Q: What does the starting design look like, and how does it sit on bacterial S-adenosylmethionine decarboxylase proenzyme?

Target: MDALGAHLLLELKECDAELLNDLDCVREVLMRAANESGATVVGDTFYKFQPIGVTGIVAIAESHIGIHTWPEYSYAAADIFTCGESLRPYRAAEMIIQGLRCGEPSITEIKRGIVVPRTVAVGLR

Starting binder: SSSILSREEFEAFLKAFFEGHIDDKFKELLLRLFEENGGNFDDFLDSFADQFGFPPAFLREMRAARAS

Predicted structure:
Amino acid sequence: MDALGAHLLLELKECDAELLNDLDCVREVLMRAANESGATVVGDTFYKFQPIGVTGIVAIAESHIGIHTWPEYSYAAADIFTCGESLRPYRAAEMIIQGLRCGEPSITEIKRGIVVPRTVAVGLR
Amino acid sequence: SSSILSREEFEAFLKAFFEGHIDDKFKELLLRLFEENGGNFDDFLDSFADQFGFPPAFLREMRAARAS
């Protein structure tokens, strides 16, 4: 059964804590990851917690790449949701792992949209 | 307290909260989500959180910023 998309859940342990607490660095890593996945970036937003931590989202078409950092634990949680077979979500994951200098990464893939194709769609195109 | 904001009030909130770390296209995405929720900030925030899986600490920051 084919899936309409893939959702990668990244557990990023033993990252560079200074990078995890740097909003601009985290943003650059996610933007590069989105580009390397072959996706078109349609927007982004990032928030810096005081005194520590970053949350960010890069929107790609009808998908996203998100991250939440806990520099105090050298840890980040990221997710990559892609739609379409031409995208490369594992390449994006690799760019995030490398960009944050993650020493102990873990990836879980969840297939999304495991359904039979609709034969009658509104506005057959 | 009023959960209903005008479009202008919501845009001002986004600008203040994200301190320029939100591009225009993502702002438009949030405006659409806000309008889909009838201009209700709490409903918008719940939808935003559901769509992107924010940690509770982030949601608390947004609610606190709205209340101030």

A: Every structure and outcome here comes from structure prediction, with no binding measured. The binder is a 68-residue helical miniprotein. Its first loop runs along a target strand, with backbone hydrogen bonds from His21 to target Phe46 and from Asp23 to target Asp44. Binder phenylalanines 17, 18, 26, 52, 54 and 58 cover the neighboring sheet, including target Thr45, Tyr47, Thr55 and Ile57.

Q: What happens with A57R, in the binder's fourth helix?

A: The calculation favors it, and it becomes the baseline, the design that later variants build on. Alanine only grazes target Phe49. Arginine lies against Phe49 and Trp70 and hydrogen-bonds to the Thr69 backbone, so its length and polar tip probably both help. Binder Phe18 also gains contact with target Phe46, and binder Phe48 with target Ile57.

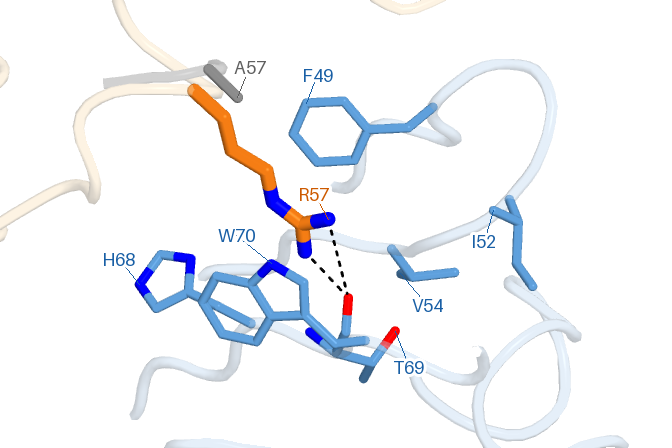
A57R near target Phe49, Thr69 and Trp70, with the old side chain gray, the new one orange and target residues blue. Here and below, any dashes link polar atoms that lie close in one sampled model; the discussion ignores those that don't recur across predictions.

Q: And F26M, in the second helix?

A: This swap is favored and carried forward. Phenylalanine touches target Gly43, Asp44, Thr45, Ile57 and Ala59, while methionine keeps only the first three in this model. A flexible chain may settle against the strand more easily than a rigid ring.

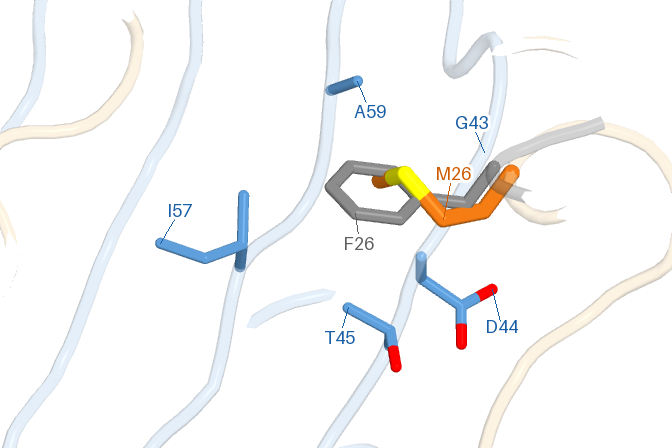
F26M with target Gly43, Asp44, Thr45, Ile57 and Ala59.

Q: How does F17D, in the first helix, fare?

A: It is strongly disfavored, so Phe17 stays. The original ring rests on target Tyr47, but with aspartate the prediction finds no reliable placement for the binder. A small charged group is presumably a poor substitute for aromatic packing.

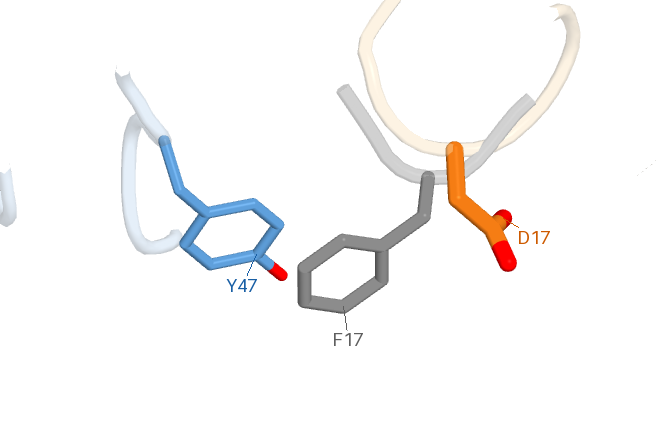
F17D laid onto the earlier design's pose, beside target Tyr47.

Q: What about D23G, in the first loop?

A: The calculation disfavors it, and it is dropped. Glycine keeps the backbone pairing with target Asp44 but loses the side-chain hydrogen bond to that residue's backbone, along with the contact with Gly43. That loss, perhaps with added loop flexibility, seems to outweigh removing a negative charge near Asp44.

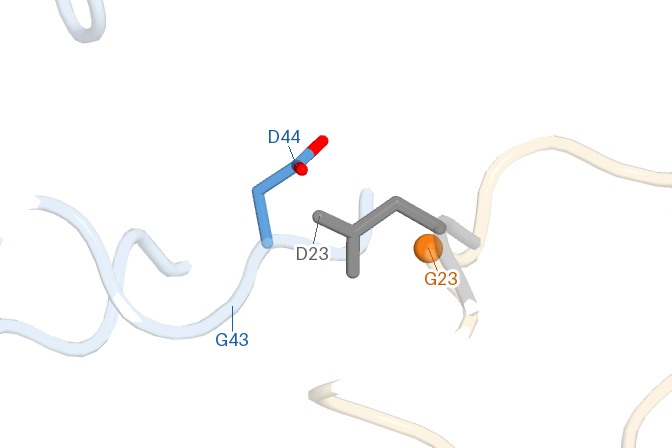
D23G beside target Gly43 and Asp44.

Q: What does K25G do in the second helix?

A: It is favored and joins the baseline. Lysine leans on target Val42, whereas glycine just brushes Val42 and Gly43. The contacts don't explain the gain, though shedding a long charged chain beside a nonpolar residue may help.

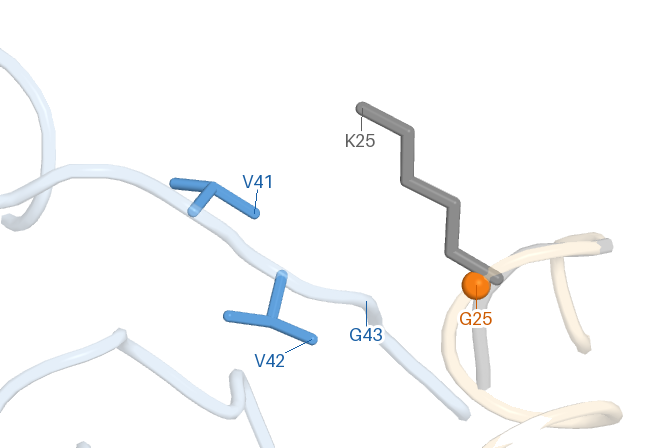
K25G near target Val41, Val42 and Gly43.

Q: And L29R, further along that helix?

A: This variant is disfavored, and Leu29 remains. Leucine lightly touches target Val42 and Ala59. Arginine makes fuller contact with Ala59 but gains no hydrogen bond, so its charge may lack a partner in these nonpolar surroundings.

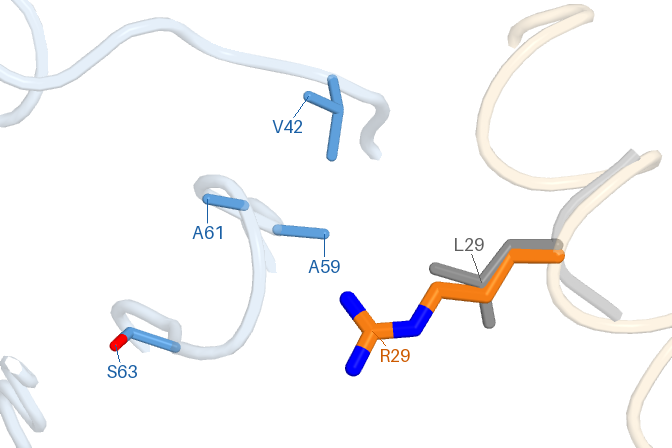
L29R with target Val42, Ala59, Ala61 and Ser63.

Q: Back in the first loop, what comes of D23V?

A: The calculation disfavors it heavily, so Asp23 is retained. Aspartate sits against target Gly43 and Asp44, while the valine variant has no trustworthy pose. Valine's side chain cannot hydrogen-bond to the Asp44 backbone, which may be part of the cost.

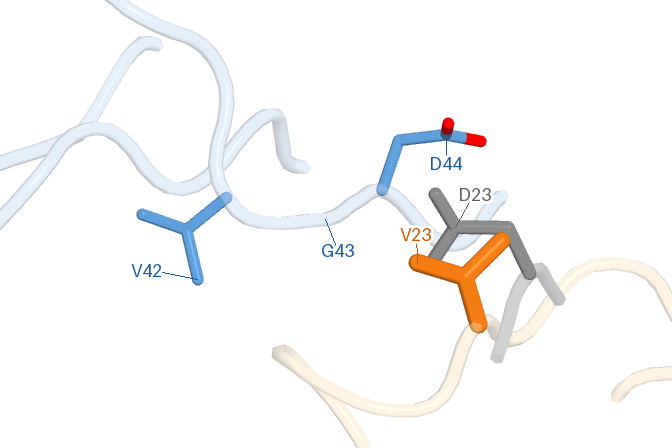
D23V near target Val42, Gly43 and Asp44.

Q: How about E61D, in the fourth helix?

A: The result is essentially unchanged, and the baseline keeps Glu61. The shorter aspartate still touches and hydrogen-bonds to target Tyr47 but no longer reaches Phe49, a contact that appears dispensable for this residue.

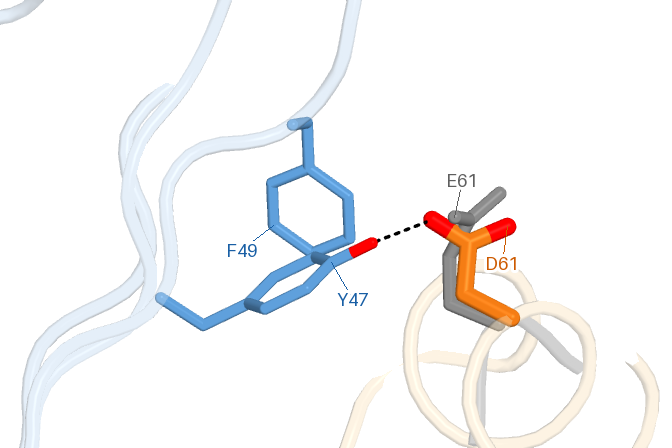
E61D beside target Tyr47 and Phe49.

Q: What does D23S give?

A: It is neither favored nor disfavored, and is not adopted. Serine loses aspartate's packing on target Gly43 and Asp44 but preserves both hydrogen bonds to the Asp44 backbone. This suggests that the side-chain bond matters more than the charge.

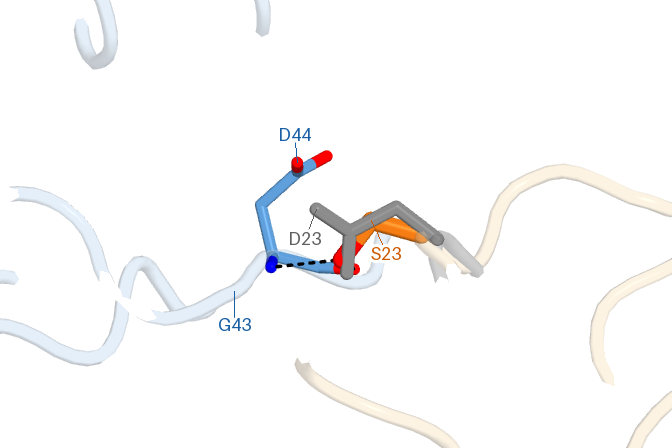
D23S with target Gly43 and Asp44.

Q: What about F54L, in the loop before the fourth helix?

A: Leucine is favored by the calculation and enters the baseline. Phenylalanine spans target Thr55, Ile57 and His68, while leucine touches only Ile57. The smaller nonpolar side chain may fit the space better, though the contacts alone don't show why.

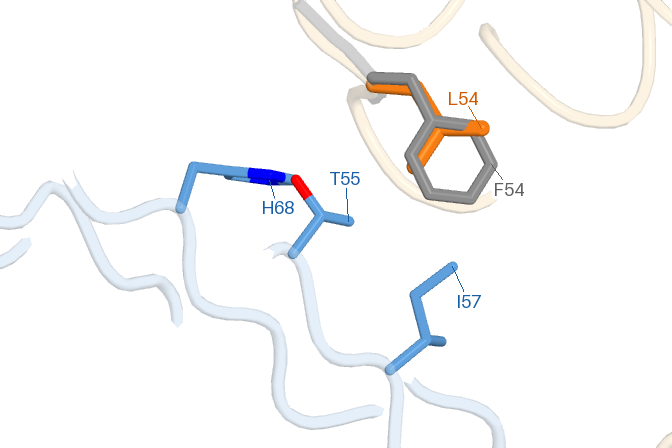
F54L near target Thr55, Ile57 and His68.

Q: And F52Y, in the third helix?

A: The calculation is indifferent, so Phe52 stays. Both rings lie against target Ile57 and His64, and the added hydroxyl finds no hydrogen bond on the target.

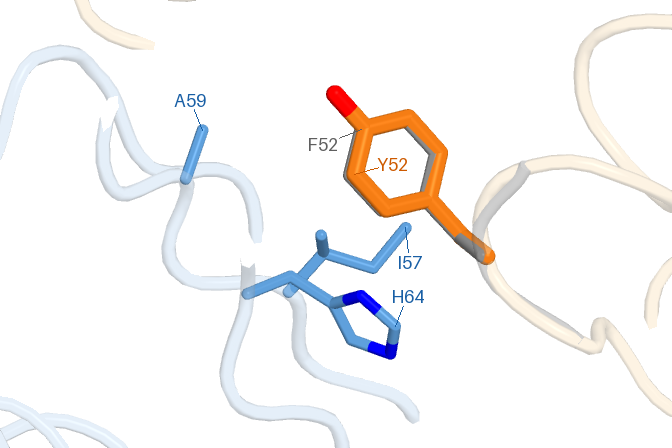
F52Y with target Ile57, Ala59 and His64.

Q: How does D23T compare?

A: It comes out about level, leaving Asp23 in place. Like serine, threonine gives up the packing but keeps both hydrogen bonds to the target Asp44 backbone. Since it is shaped much like valine, their different outcomes point to the hydroxyl rather than to branching.

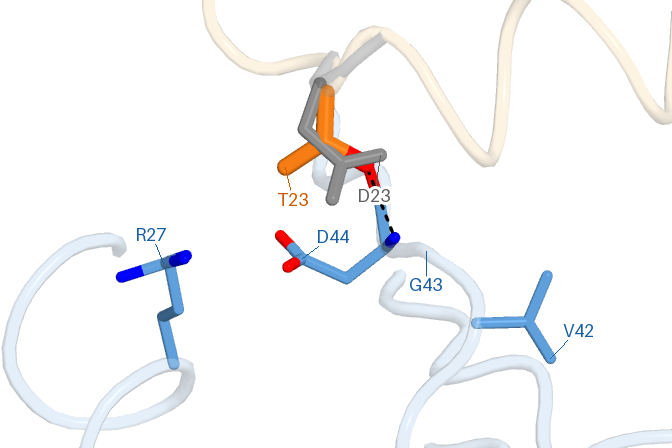
D23T near target Val42, Gly43 and Asp44.

Q: What is the effect of E61S?

A: There is little change, and the swap is not kept. Serine touches target Tyr47 and Phe49 but lacks glutamate's hydrogen bond to Tyr47. Neither that bond nor the negative charge seems essential.

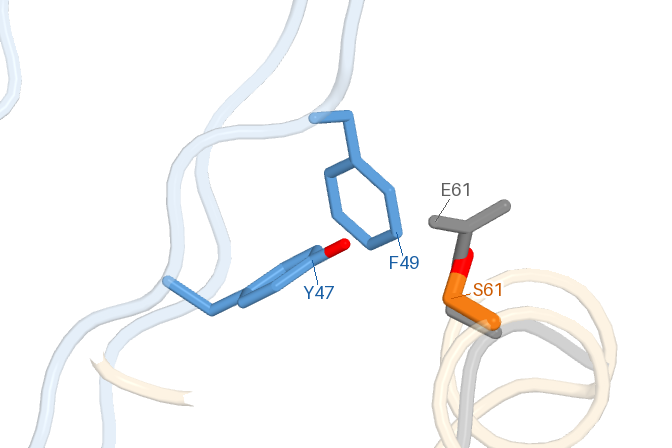
E61S beside target Tyr47 and Phe49.

Q: And I22Q, in the first loop?

A: The calculation shows no real preference, so Ile22 remains. Glutamine keeps isoleucine's contact with target Thr45 and adds a hydrogen bond to it. The bond may only repay the cost of taking a polar group out of water.

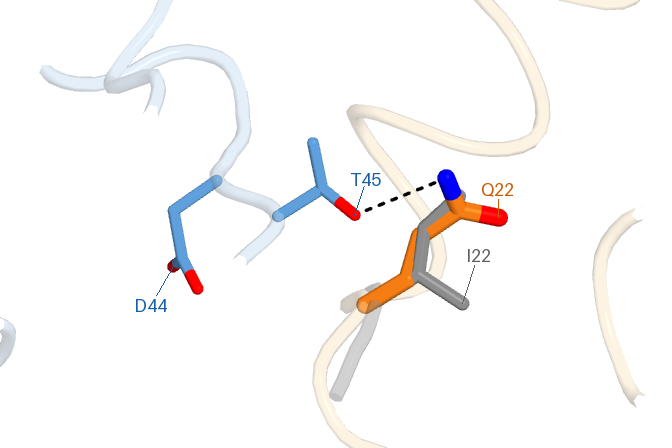
I22Q with target Asp44 and Thr45.

Q: What happens with F48M, in the third helix?

A: It fares about the same, and the baseline holds on to Phe48. The ring rests against target Ile57, which methionine scarcely reaches, so this contact probably contributes little.

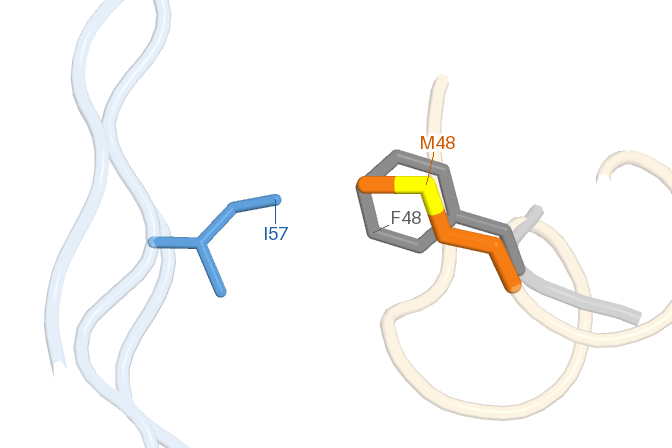
F48M beside target Ile57.

Q: How does L54R turn out?

A: It is strongly disfavored by the calculation, and Leu54 stays. Arginine keeps leucine's contact with target Ile57, adds one with His68, and hydrogen-bonds to Thr55, His68 and the Gly56 backbone. However, binder Arg57 loses its bond to target Thr69 and its contact with Trp70. The long charged chain may be costly to bury and may displace its neighbor.

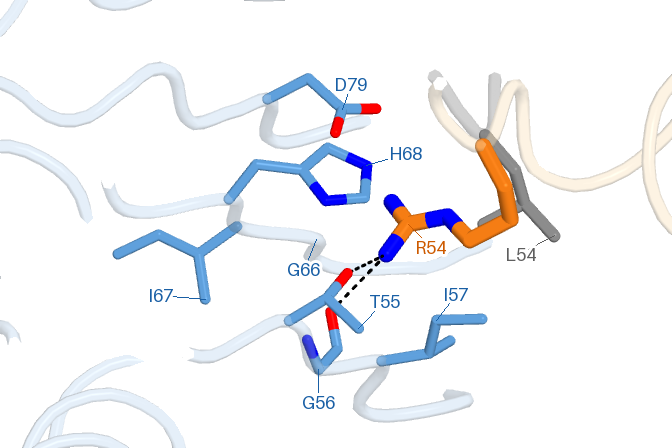
L54R among target Thr55, Gly56, Ile57 and His68.

Q: Which design is best overall?

A: The one combining K25G/F26M/F54L/A57R. The calculation strongly favors it over the start, and its interface is predicted with confidence. In this model, binder Met26 also reaches target Ile57.

Final binder: SSSILSREEFEAFLKAFFEGHIDDGMKELLLRLFEENGGNFDDFLDSFADQFGLPPRFLREMRAARAS

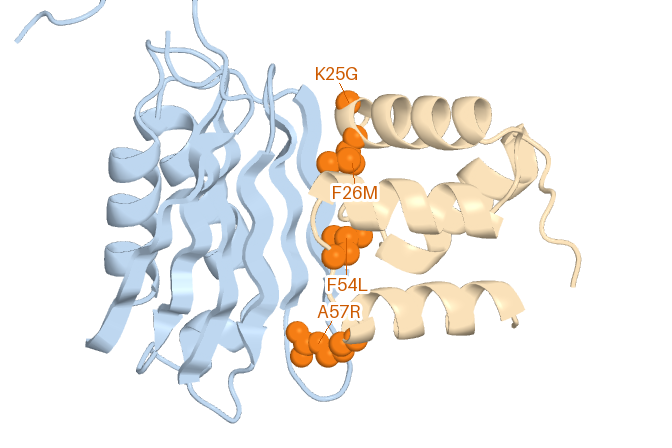
The whole final complex, with the target pale blue, the binder pale orange and the side chains that differ from the start as orange spheres.

Q: So what does this target want from a binder?

A: The predictions favor a loop paired with the target strand, flanked by nonpolar side chains on the sheet. Binder His21 and Asp23 supply the backbone pairing, and position 23 does best with a small side chain that can hydrogen-bond to the target Asp44 backbone: aspartate, serine or threonine.

Around target Tyr47, the models support keeping binder Phe17. Phe18 and Phe58 also pack there, though neither is varied. Methionine at binder position 26 and leucine at 54 are preferred to phenylalanine, and glycine to lysine at 25. Arginine suits binder position 57, where it reaches target Phe49, Trp70 and the Thr69 backbone. Binder positions 22, 48, 52 and 61 tolerate the swaps tried.

The predictions argue against aspartate at binder position 17, arginine at 29 or 54, and glycine or valine at 23. Extra contacts alone are a poor guide, especially when they come at a neighbor's expense.